# Fitting an antibody Fv to a DUF4357 domain

Strands and loops that mix aromatic rings with charged and polar groups pose a chemical problem: a binder must cover the greasy surface without stranding hydrogen-bond partners. Such a site, on a DUF4357 domain-containing protein from Paenibacillus, was the target here.

Target sequence: MYRLYDPKTNGFALAEFNPNASTKHMHITIKPGSQLAANEVKSGFIANQRSVLLKEGKIVLRNNFYVVLNDVSFSSSGSAAMIMGRHPGSGADRWEHIQTGKSLRMISDEQGMQFEDEEAEIEG

Starting Fv: VH: QVQLQESGAELMKPGASVKLSCKTSGYTFASYGMEWLKQRPGHGLEWVGEIWPKYDVEKYNEKFKGRATFTADTSSNMAYMQLSSLTTEDSAIYYCARGLRYFSDGMGYWGQGTSVTVSS VL: DIVMTQSPSSLSVSAGEKVTLSCKSSQSLQNPLEEDAFLAWYQQKPGQAPKLLIYGASTRASGVPDRFTGSGSGTDFTLTISSVQAEDLAVYYCQNRYGNQKTFGAGTKLELK

The predicted pose of the binder on its target:
């Protein structure tokens, strides 16, 4: 299990990392109860995904956050962007293992896992 | 062993600025938020705000916004709070503190406090 | 801002008595991911910095004696000292850890008779 906290927006989340997912866009599954930033965004990945998840009933706006109601899956960078309401740099550097505090990147490197950093998912 | 060592007592005049320091050791400085607290004599604790050096994030209590400024120097493991336009109501003990392990945990590590006295 | 209200403001008891301190928040502090709450308790003895006593509403910090118990959820929280000792003379503060403003209660002063 991994966690992410964004001190700028006070967004926070719990997630599973699934390295064997059939697509890399489903490696991170954000768990119900997670709080996603609800800051205004003009367009792009975050705005589009908020609209999709609202229509699907997977998030709800409460107390200036989008609260996750059901499991939602993204890449490491896509999931981080949804929580932070902005580009994370690299999602692998933002997700932290609960027991060790190590980033997803550090753990993946130590275990010899290879996965692409997916900044392209969240570009324009 | 996590340690937070604050700077010495300050005697200030109204309208001046003061810069308080918090020297840290025993942990990876940039990986944690640092919180600043105020305690006036006969009053309770008041959260002034926090800085997150790794993410370049600063958050301020609205009462201090515009007057308080947090900075950090990761090469020396130092956190700073500057407070400008001092009044006698700023006379207090100021603490730096770090959370236990996660943002939602309480502040598990505290400096010894710095006394600031503002008088004419 | 989340307002934290503590009661009583002061309390005088005999050694060995059980005491109960109240902390109420103006908004729910319930953790949406876990069964804990974003609430901390601190003990501050005269001339000392505060010391973390309880976090997550009910988890004792390392080195805190078993006589200290945190409980409650949502907006209503309690710190209980099952058998007060002389070294427990202090002011006790609760703090909200959920909001952007991490506000404190006004404190409860515990004194021995």
């Amino acid at each position: 299990m991994y966690r992410l906290y964004d001190p700028k927006t006070n967004g926070f989340a719990l997630a599973e990392f699934n390295p064997n997912a059939s697509t890399k866009h489903m490696h991170i599954t954000i768990k119900p109860g997670s709080q996603l930033a609800a800051n205004e965004v003009k367009s792009g990945f975050i705005a589009n995904q908020r609209s999709v998840l609202l229509k699907e009933g997977k998030i709800v706006l409460r107390n200036n956050f989008y609260v996750v109601l059901n499991d939602v899956s993204f890449s490491s960078s896509g999931s981080a962007a949804m929580i932070m309401g902005r580009h994370p740099g690299s999602g692998a550097d933002r997700w932290e293992h609960i027991q060790t505090g190590k980033s997803l990147r550090m753990i993946s490197d130590e275990q010899g896992m290879q996965f692409e950093d997916e900044e392209a998912e969240i570009e324009g | 062993q996590v340690q937070l060592q604050e700077s010495g007592a300050e005697l200030m005049k109204p309208g001046a600025s003061v810069k308080l320091s918090c020297k840290t050791s025993g942990y990876t400085f940039a990986s944690y938020g640092m919180e600043w607290l105020k305690q006036r004599p006969g009053h309770g604790l008041e959260w002034v705000g926090e800085i997150w050096p790794k993410y370049d994030v600063e958050k301020y209590n609205e009462k201090f916004k515009g007057r308080a400024t947090f900075t950090a120097d990761t090469s020396s493991n130092m956190a700073y709070m500057q407070l400008s336009s001092l009044t006698t109501e700023d006379s207090a003990i100021y603490y730096c503190a770090r959370g236990l392990r996660y943002f939602s945990d309480g502040m598990g590590y505290w400096g010894q406090g710095t006394s600031v006295t503002v008088s004419s | 801002d989340i307002v934290m209200t503590q009661s009583p403001s002061s309390l005088s008891v005999s050694a060995g008595e059980k005491v109960t301190l109240s902390c109420k928040s103006s908004q729910s502090l319930q953790n949406p991911l876990e069964e804990d709450a974003f609430l901390a308790w601190y003990q501050q003895k005269p001339g000392q910095a505060p010391k973390l006593l309880i976090y997550g509403a009910s988890t004792r910090a390392s080195g805190v004696p078993d006589r200290f118990t945190g409980s409650g959820s949502g907006t209503d929280f309690t710190l209980t000292i099952s058998s007060v000792q002389a070294e427990d003379l202090a002011v006790y503060y609760c703090q909200n850890r959920y909001g952007n403003q991490k506000t404190f209660g006004a404190g409860t002063k515990l004194e021995l008779k």

Numbering ran sequentially along each chain, not by an antibody scheme. All structures and binding changes were computed, and none was measured at the bench.

## Heavy-chain CDR-H3 and CDR-H2

Heavy-chain Phe103, which rested against target Tyr5 and Phe12, was changed to Tyr. Owing to this edit, the predicted complex weakened greatly. The new ring kept Tyr5 but lost Phe12, suggesting that a hydroxyl fitted poorly beside this aromatic pair. The starting design remained the current lead.

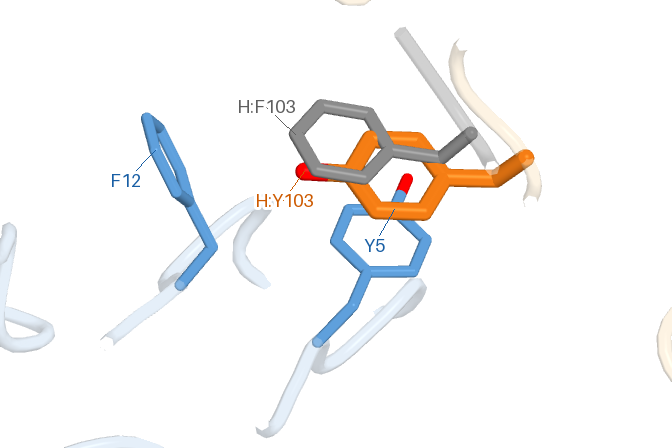
Heavy-chain Phe103 to Tyr beside target Tyr5 and Phe12, with the old side chain gray, the new one orange and target residues blue. Throughout, dashed lines are the polar contacts of just the one model drawn; the text counts only contacts that most of the models share.

Heavy-chain Tyr55 lay against target Pro7 and Arg94. Editing Tyr55 to Glu left the Fv a stronger predicted binder, and this variant became the current lead. Glu55 touched only Pro7, so direct contacts did not explain the gain, although an acid may have suited the positive charge of nearby Arg94.

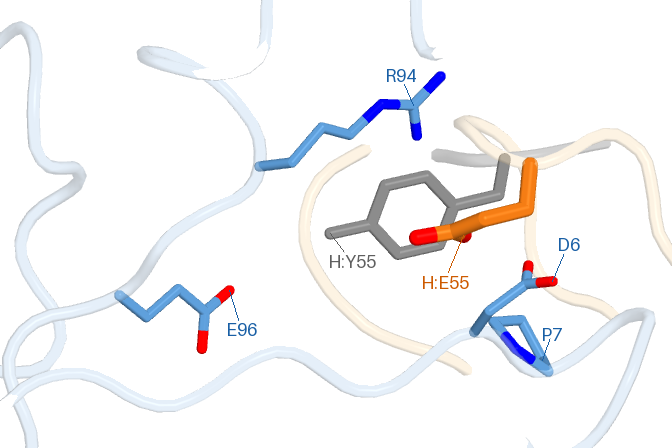
Heavy-chain Tyr55 to Glu near target Asp6, Pro7, Arg94 and Glu96.

The next variant combined heavy-chain Glu55 to Tyr and Ser104 to Gly with light-chain Asn100 to Asp. Glu55 had touched target Pro7, Ser104 had no steady contact, and Asn100 had hydrogen-bonded to target Asn10. The variant was predicted to bind more loosely and was dropped. Tyr55 regained Arg94, Gly104 stayed clear of the target, and Asp100 kept the bond. Losing Glu55 was a plausible cause, given the preceding result.

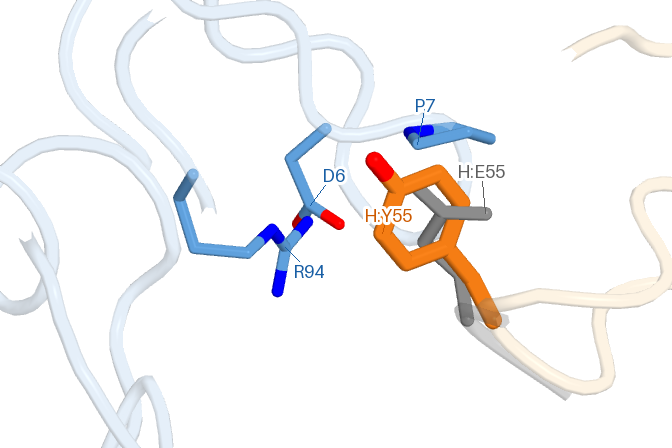
Heavy-chain Glu55 to Tyr near target Asp6, Pro7 and Arg94.

Heavy-chain Lys59 to Asp, Arg101 to Asn and Phe103 to Trp came together. Lys59 had hydrogen-bonded to target Tyr5, Asn10 and the Pro7 backbone, Arg101 had bonded to the target's Ile98 backbone, and Phe103 had covered Tyr5 and Phe12. From what the model said, these edits likely diminished binding severely, and they were discarded. No reliable pose emerged, and blame could not be divided among charge reversal, a shortened donor and a bulkier ring.

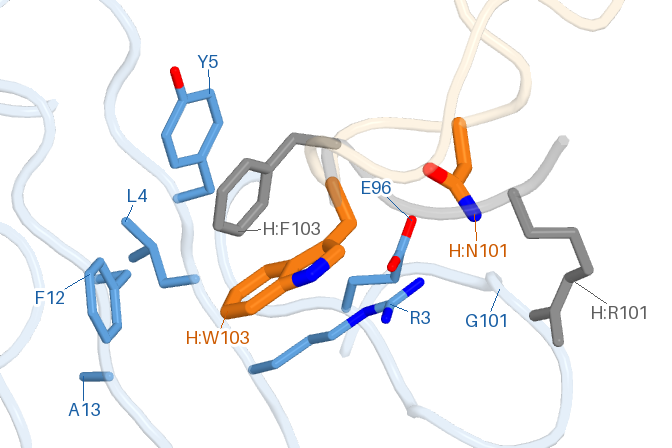
Heavy-chain Phe103 to Trp and Arg101 to Asn, with target residues including Arg3, Tyr5, Phe12 and Gly101.

Heavy-chain Arg101 to Phe was paired with light-chain Asn100 to Leu, replacing the hydrogen-bond partners of the target's Ile98 backbone and Asn10, respectively. The predicted consequence was a loss of binding, so neither was kept. Phe101 only grazed target Arg3, Leu100 merely leaned on Asn10, and heavy-chain Lys59 lost its Asn10 bond. Nonpolar side chains probably left these polar groups poorly satisfied.

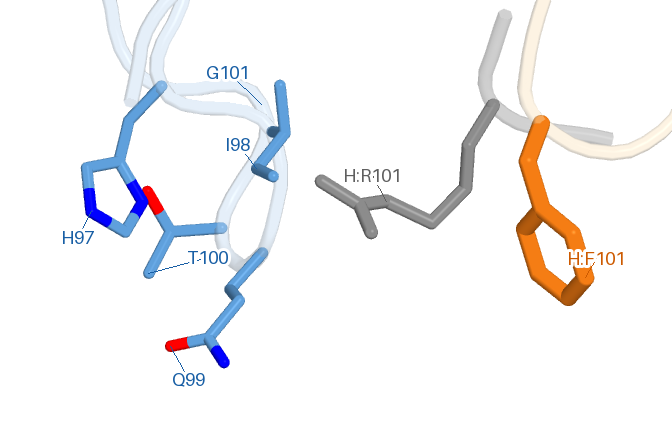
Heavy-chain Arg101 to Phe beside target His97 through Gly101.

Heavy-chain Arg101, which bonded to the target's Ile98 backbone and touched Gly101, was then changed to Val alone. Owing to this edit, the modelled complex weakened, and Arg101 stayed. Val101 made only a backbone hydrogen bond to target Arg3. Reaching the Ile98 loop apparently required a long donor side chain.

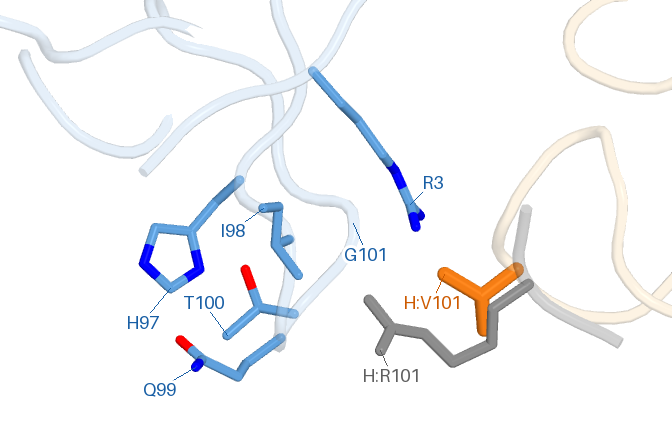
Heavy-chain Arg101 to Val with target Arg3 and His97 through Gly101.

## Around target Asn10 and light-chain CDR-L1

Heavy-chain Lys59 to Ile accompanied light-chain Gly99 to Asn and Asn100 to Tyr. Lys59 and Asn100 had both hydrogen-bonded to target Asn10, which Gly99 just brushed. The edits left the Fv a far weaker predicted binder and were rejected. The model found no dependable pose, perhaps because two partners of Asn10 were replaced at once.

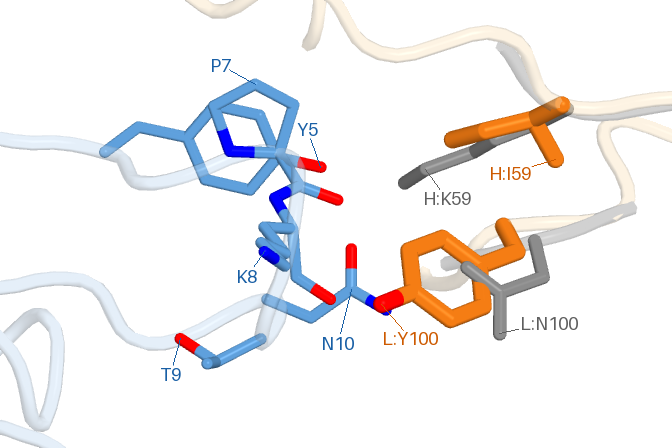
Light-chain Asn100 to Tyr and heavy-chain Lys59 to Ile, overlaid on the earlier pose near target Tyr5, Pro7 and Asn10.

Light-chain Glu35, which had no steady target contact, was changed to Tyr. The variant was predicted to bind about as well as the current lead, which stood. Tyr35 also made no lasting contact, which probably explained the indifference.

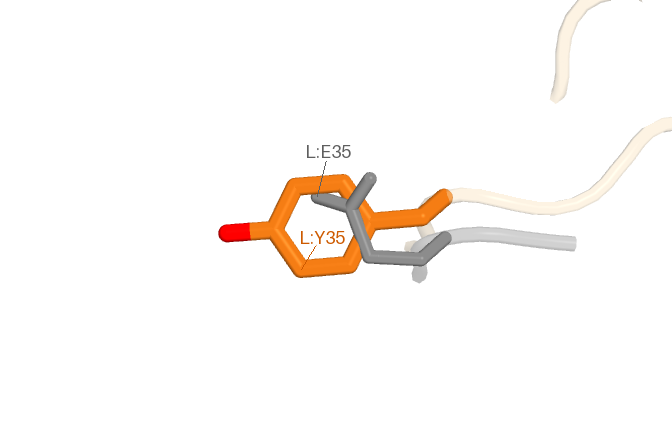
Light-chain Glu35 to Tyr, with no target residue close enough to draw.

Light-chain Glu35 to Tyr was next combined with Asn31 to Pro and Leu33 to Val in the same loop. Asn31 had grazed target Phe12, while Leu33 had covered target Phe12, Ala13, Leu14, Gly33 and Ser34. From what the model said, the trio likely enhanced binding, and it entered the current lead.

Pro31 rested on Phe12, and Val33 kept Phe12, Leu14 and Gly33 while forming a backbone-to-backbone hydrogen bond with Gly33. Tyr35 now bonded to target Arg3 and lay against Phe12, Leu14 and Ile98. Heavy-chain Glu55 and Asp105 gained salt bridges to target Arg86 and Arg3, respectively. Since Tyr35 alone had made no difference, its neighbors may have reshaped the loop and brought the ring within reach.

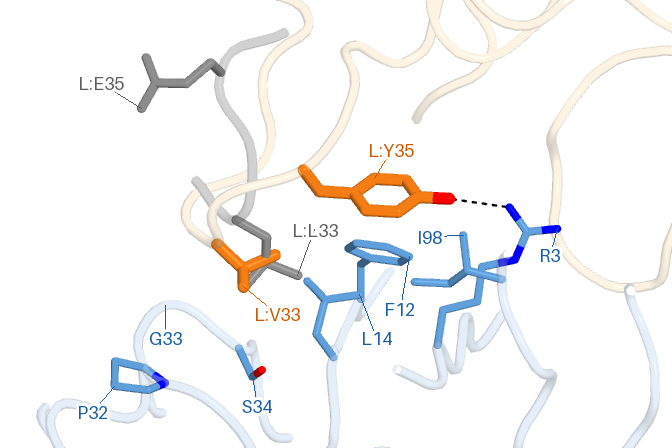
Light-chain Leu33 to Val and Glu35 to Tyr, with target residues including Arg3, Phe12, Leu14, Gly33 and Ile98.

Light-chain Gly99, barely in reach of target Asn10, was changed to Ile. The predicted consequence was no real difference, and Gly99 stayed. Ile99 packed against target Tyr5 and Asn10, but the heavy-chain Glu55 salt bridge to Arg86 disappeared amid other shifts. Gains and losses may have cancelled.

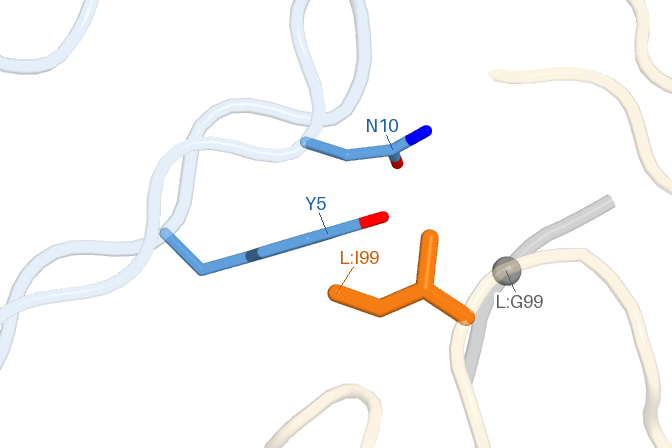
Light-chain Gly99 to Ile beside target Tyr5 and Asn10.

Heavy-chain Lys59 to Leu was paired with light-chain Val33 to Gln. Lys59 had bonded to target Asn10 and the Pro7 backbone, and Val33 had sat on target Phe12, Leu14 and Gly33. Owing to these edits, the predicted complex weakened drastically, and both were dropped. No trustworthy pose remained. Either removing a donor or putting an amide on a greasy patch could have been responsible.

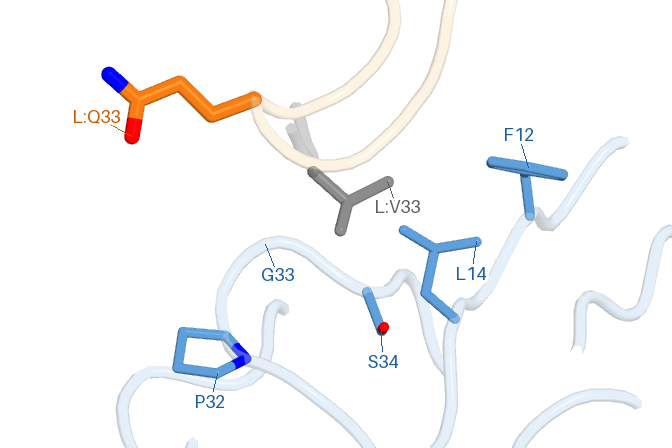
Light-chain Val33 to Gln, overlaid on the earlier pose near target Phe12, Leu14 and Gly33.

Light-chain Val33, with those same contacts, was changed to Glu alone. This left the Fv a weaker predicted binder, so Val33 was retained. Glu33 only skimmed target Pro32, and light-chain Tyr35 lost Arg3 and Ile98. The cost of burying a carboxylate against hydrophobic residues probably displaced the loop.

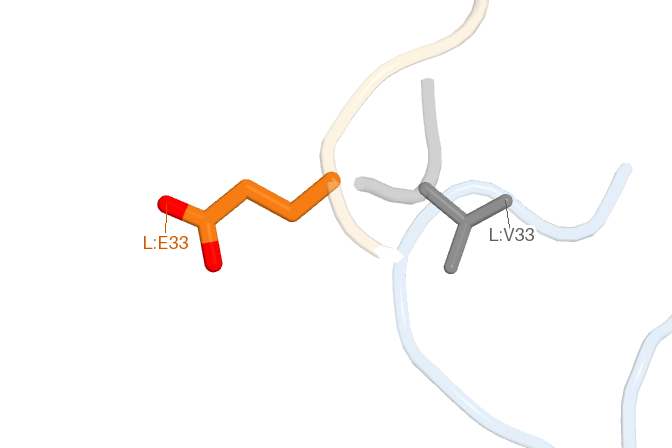
Light-chain Val33 to Glu, with the old binder overlaid on the new pose and no target residue close enough to draw.

## CDR-L3 and CDR-H3 around target Phe12

Heavy-chain Gly108 to Asn came with light-chain Tyr98 to Trp and Asn100 to Asp. Gly108 had no steady contact, while Tyr98 and Asn100 had hydrogen-bonded to target Asn10, the former to its backbone. The variant was predicted to bind much like the current lead and was not adopted. Asn108 stayed clear, Trp98 touched Asn10 without the bond, and Asp100 preserved its own. Keeping a polar partner for Asn10 may have made the changes tolerable.

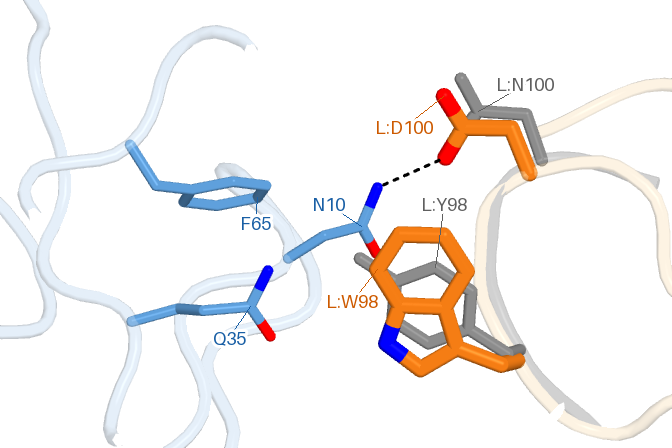
Light-chain Tyr98 to Trp and Asn100 to Asp near target Asn10, Gln35 and Phe65.

Light-chain Tyr98 to Trp, again replacing an Asn10 contact, was then paired with heavy-chain Tyr102 to Phe. Tyr102 had touched target Pro7 and hydrogen-bonded to Arg94. From what the model said, the pair likely enhanced binding, and it joined the current lead. Phe102 lay instead on target Arg3, Tyr5 and Phe12, while Trp98 spread across Asn10, Phe12 and Phe65. Fuller aromatic packing was the likely reason, though neither edit was isolated.

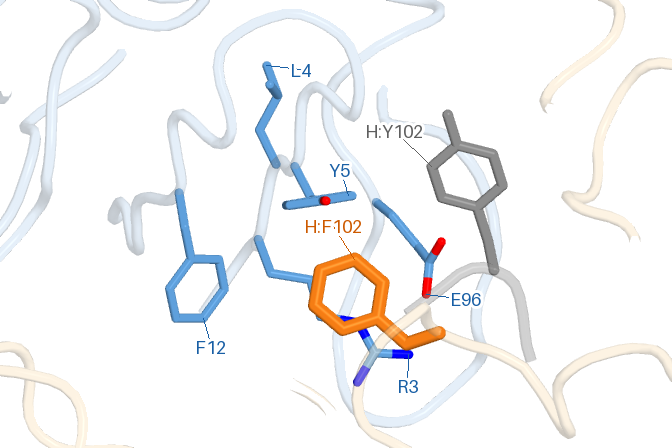
Heavy-chain Tyr102 to Phe near target Arg3, Tyr5 and Phe12, with the old binder overlaid on the new pose.

Heavy-chain Phe102 to Tyr was combined with light-chain Pro31 to Leu and Tyr35 to Arg. Phe102 had covered target Arg3, Tyr5 and Phe12, Pro31 had brushed Phe12, and Tyr35 had engaged Arg3, Phe12 and Leu14. The predicted consequence was a loss of binding, and the current lead stood. Leu31 touched target Phe12 and Gln35, but Tyr102 lost Tyr5, Arg35 held no steady contact, and light-chain Val33 lost its backbone bond. Reduced packing and repulsion from Arg3 may both have contributed.

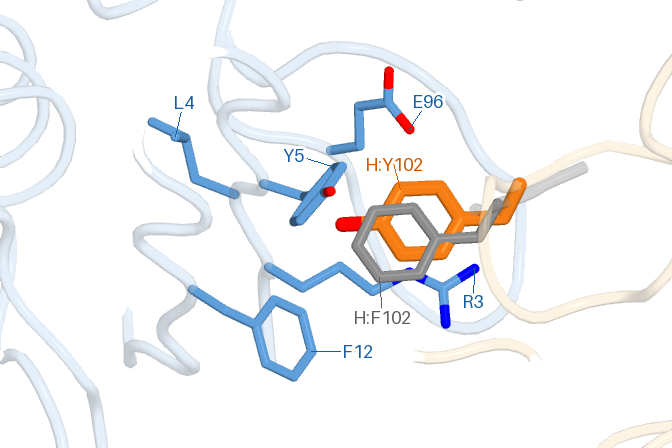
Heavy-chain Phe102 to Tyr near target Arg3, Tyr5 and Phe12.

Heavy-chain Phe103, still on target Tyr5 and Phe12, was changed to Leu. Owing to this edit, the modelled complex weakened, and Phe103 was kept. Leu103 made no steady contact, and light-chain Val33 lost its bond to target Gly33. Hydrophobicity without a flat ring apparently did not suffice.

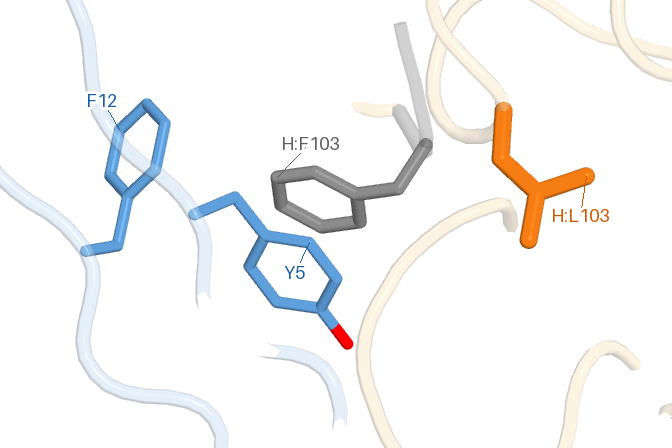
Heavy-chain Phe103 to Leu beside target Tyr5 and Phe12.

## The whole interface

The best design carried heavy-chain Tyr55 to Glu and Tyr102 to Phe, plus light-chain Asn31 to Pro, Leu33 to Val, Glu35 to Tyr and Tyr98 to Trp. It was predicted to bind far better than the start, with a confidently modelled interface.

Final Fv: VH: QVQLQESGAELMKPGASVKLSCKTSGYTFASYGMEWLKQRPGHGLEWVGEIWPKEDVEKYNEKFKGRATFTADTSSNMAYMQLSSLTTEDSAIYYCARGLRFFSDGMGYWGQGTSVTVSS VL: DIVMTQSPSSLSVSAGEKVTLSCKSSQSLQPPVEYDAFLAWYQQKPGQAPKLLIYGASTRASGVPDRFTGSGSGTDFTLTISSVQAEDLAVYYCQNRWGNQKTFGAGTKLELK

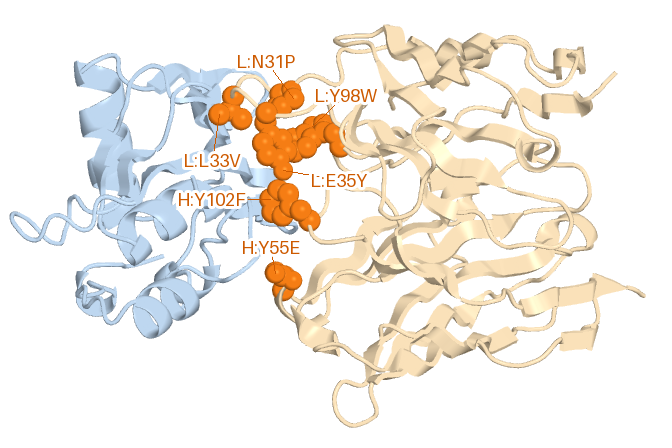
The final complex, with the target pale blue, the binder pale orange and side chains differing from the start as orange spheres.

The predictions favored aromatic and nonpolar cover for target Tyr5, Phe12 and Leu14. Heavy-chain position 103 preferred Phe over both Tyr and Leu. Heavy-chain Phe102 and light-chain Trp98 were favored as a pair, and light-chain Pro31, Val33 and Tyr35 as a set. Heavy-chain Trp52 and Val57 and light-chain Phe38 added packing but were never varied.

Around that core, the predictions favored long donors at heavy-chain Lys59, facing target Tyr5, Pro7 and Asn10, and at Arg101, facing the Ile98 and Gln99 backbone. They also favored an acid at heavy-chain position 55, which ended in a salt bridge with target Arg94, and a small polar partner for Asn10 at light-chain position 100.

They argued against polar or charged side chains at light-chain position 33, nonpolar replacements for heavy-chain Arg101, and a hydroxyl on heavy-chain Phe103. Every variant lacking heavy-chain Lys59 also lost a reliable pose, although each carried other edits.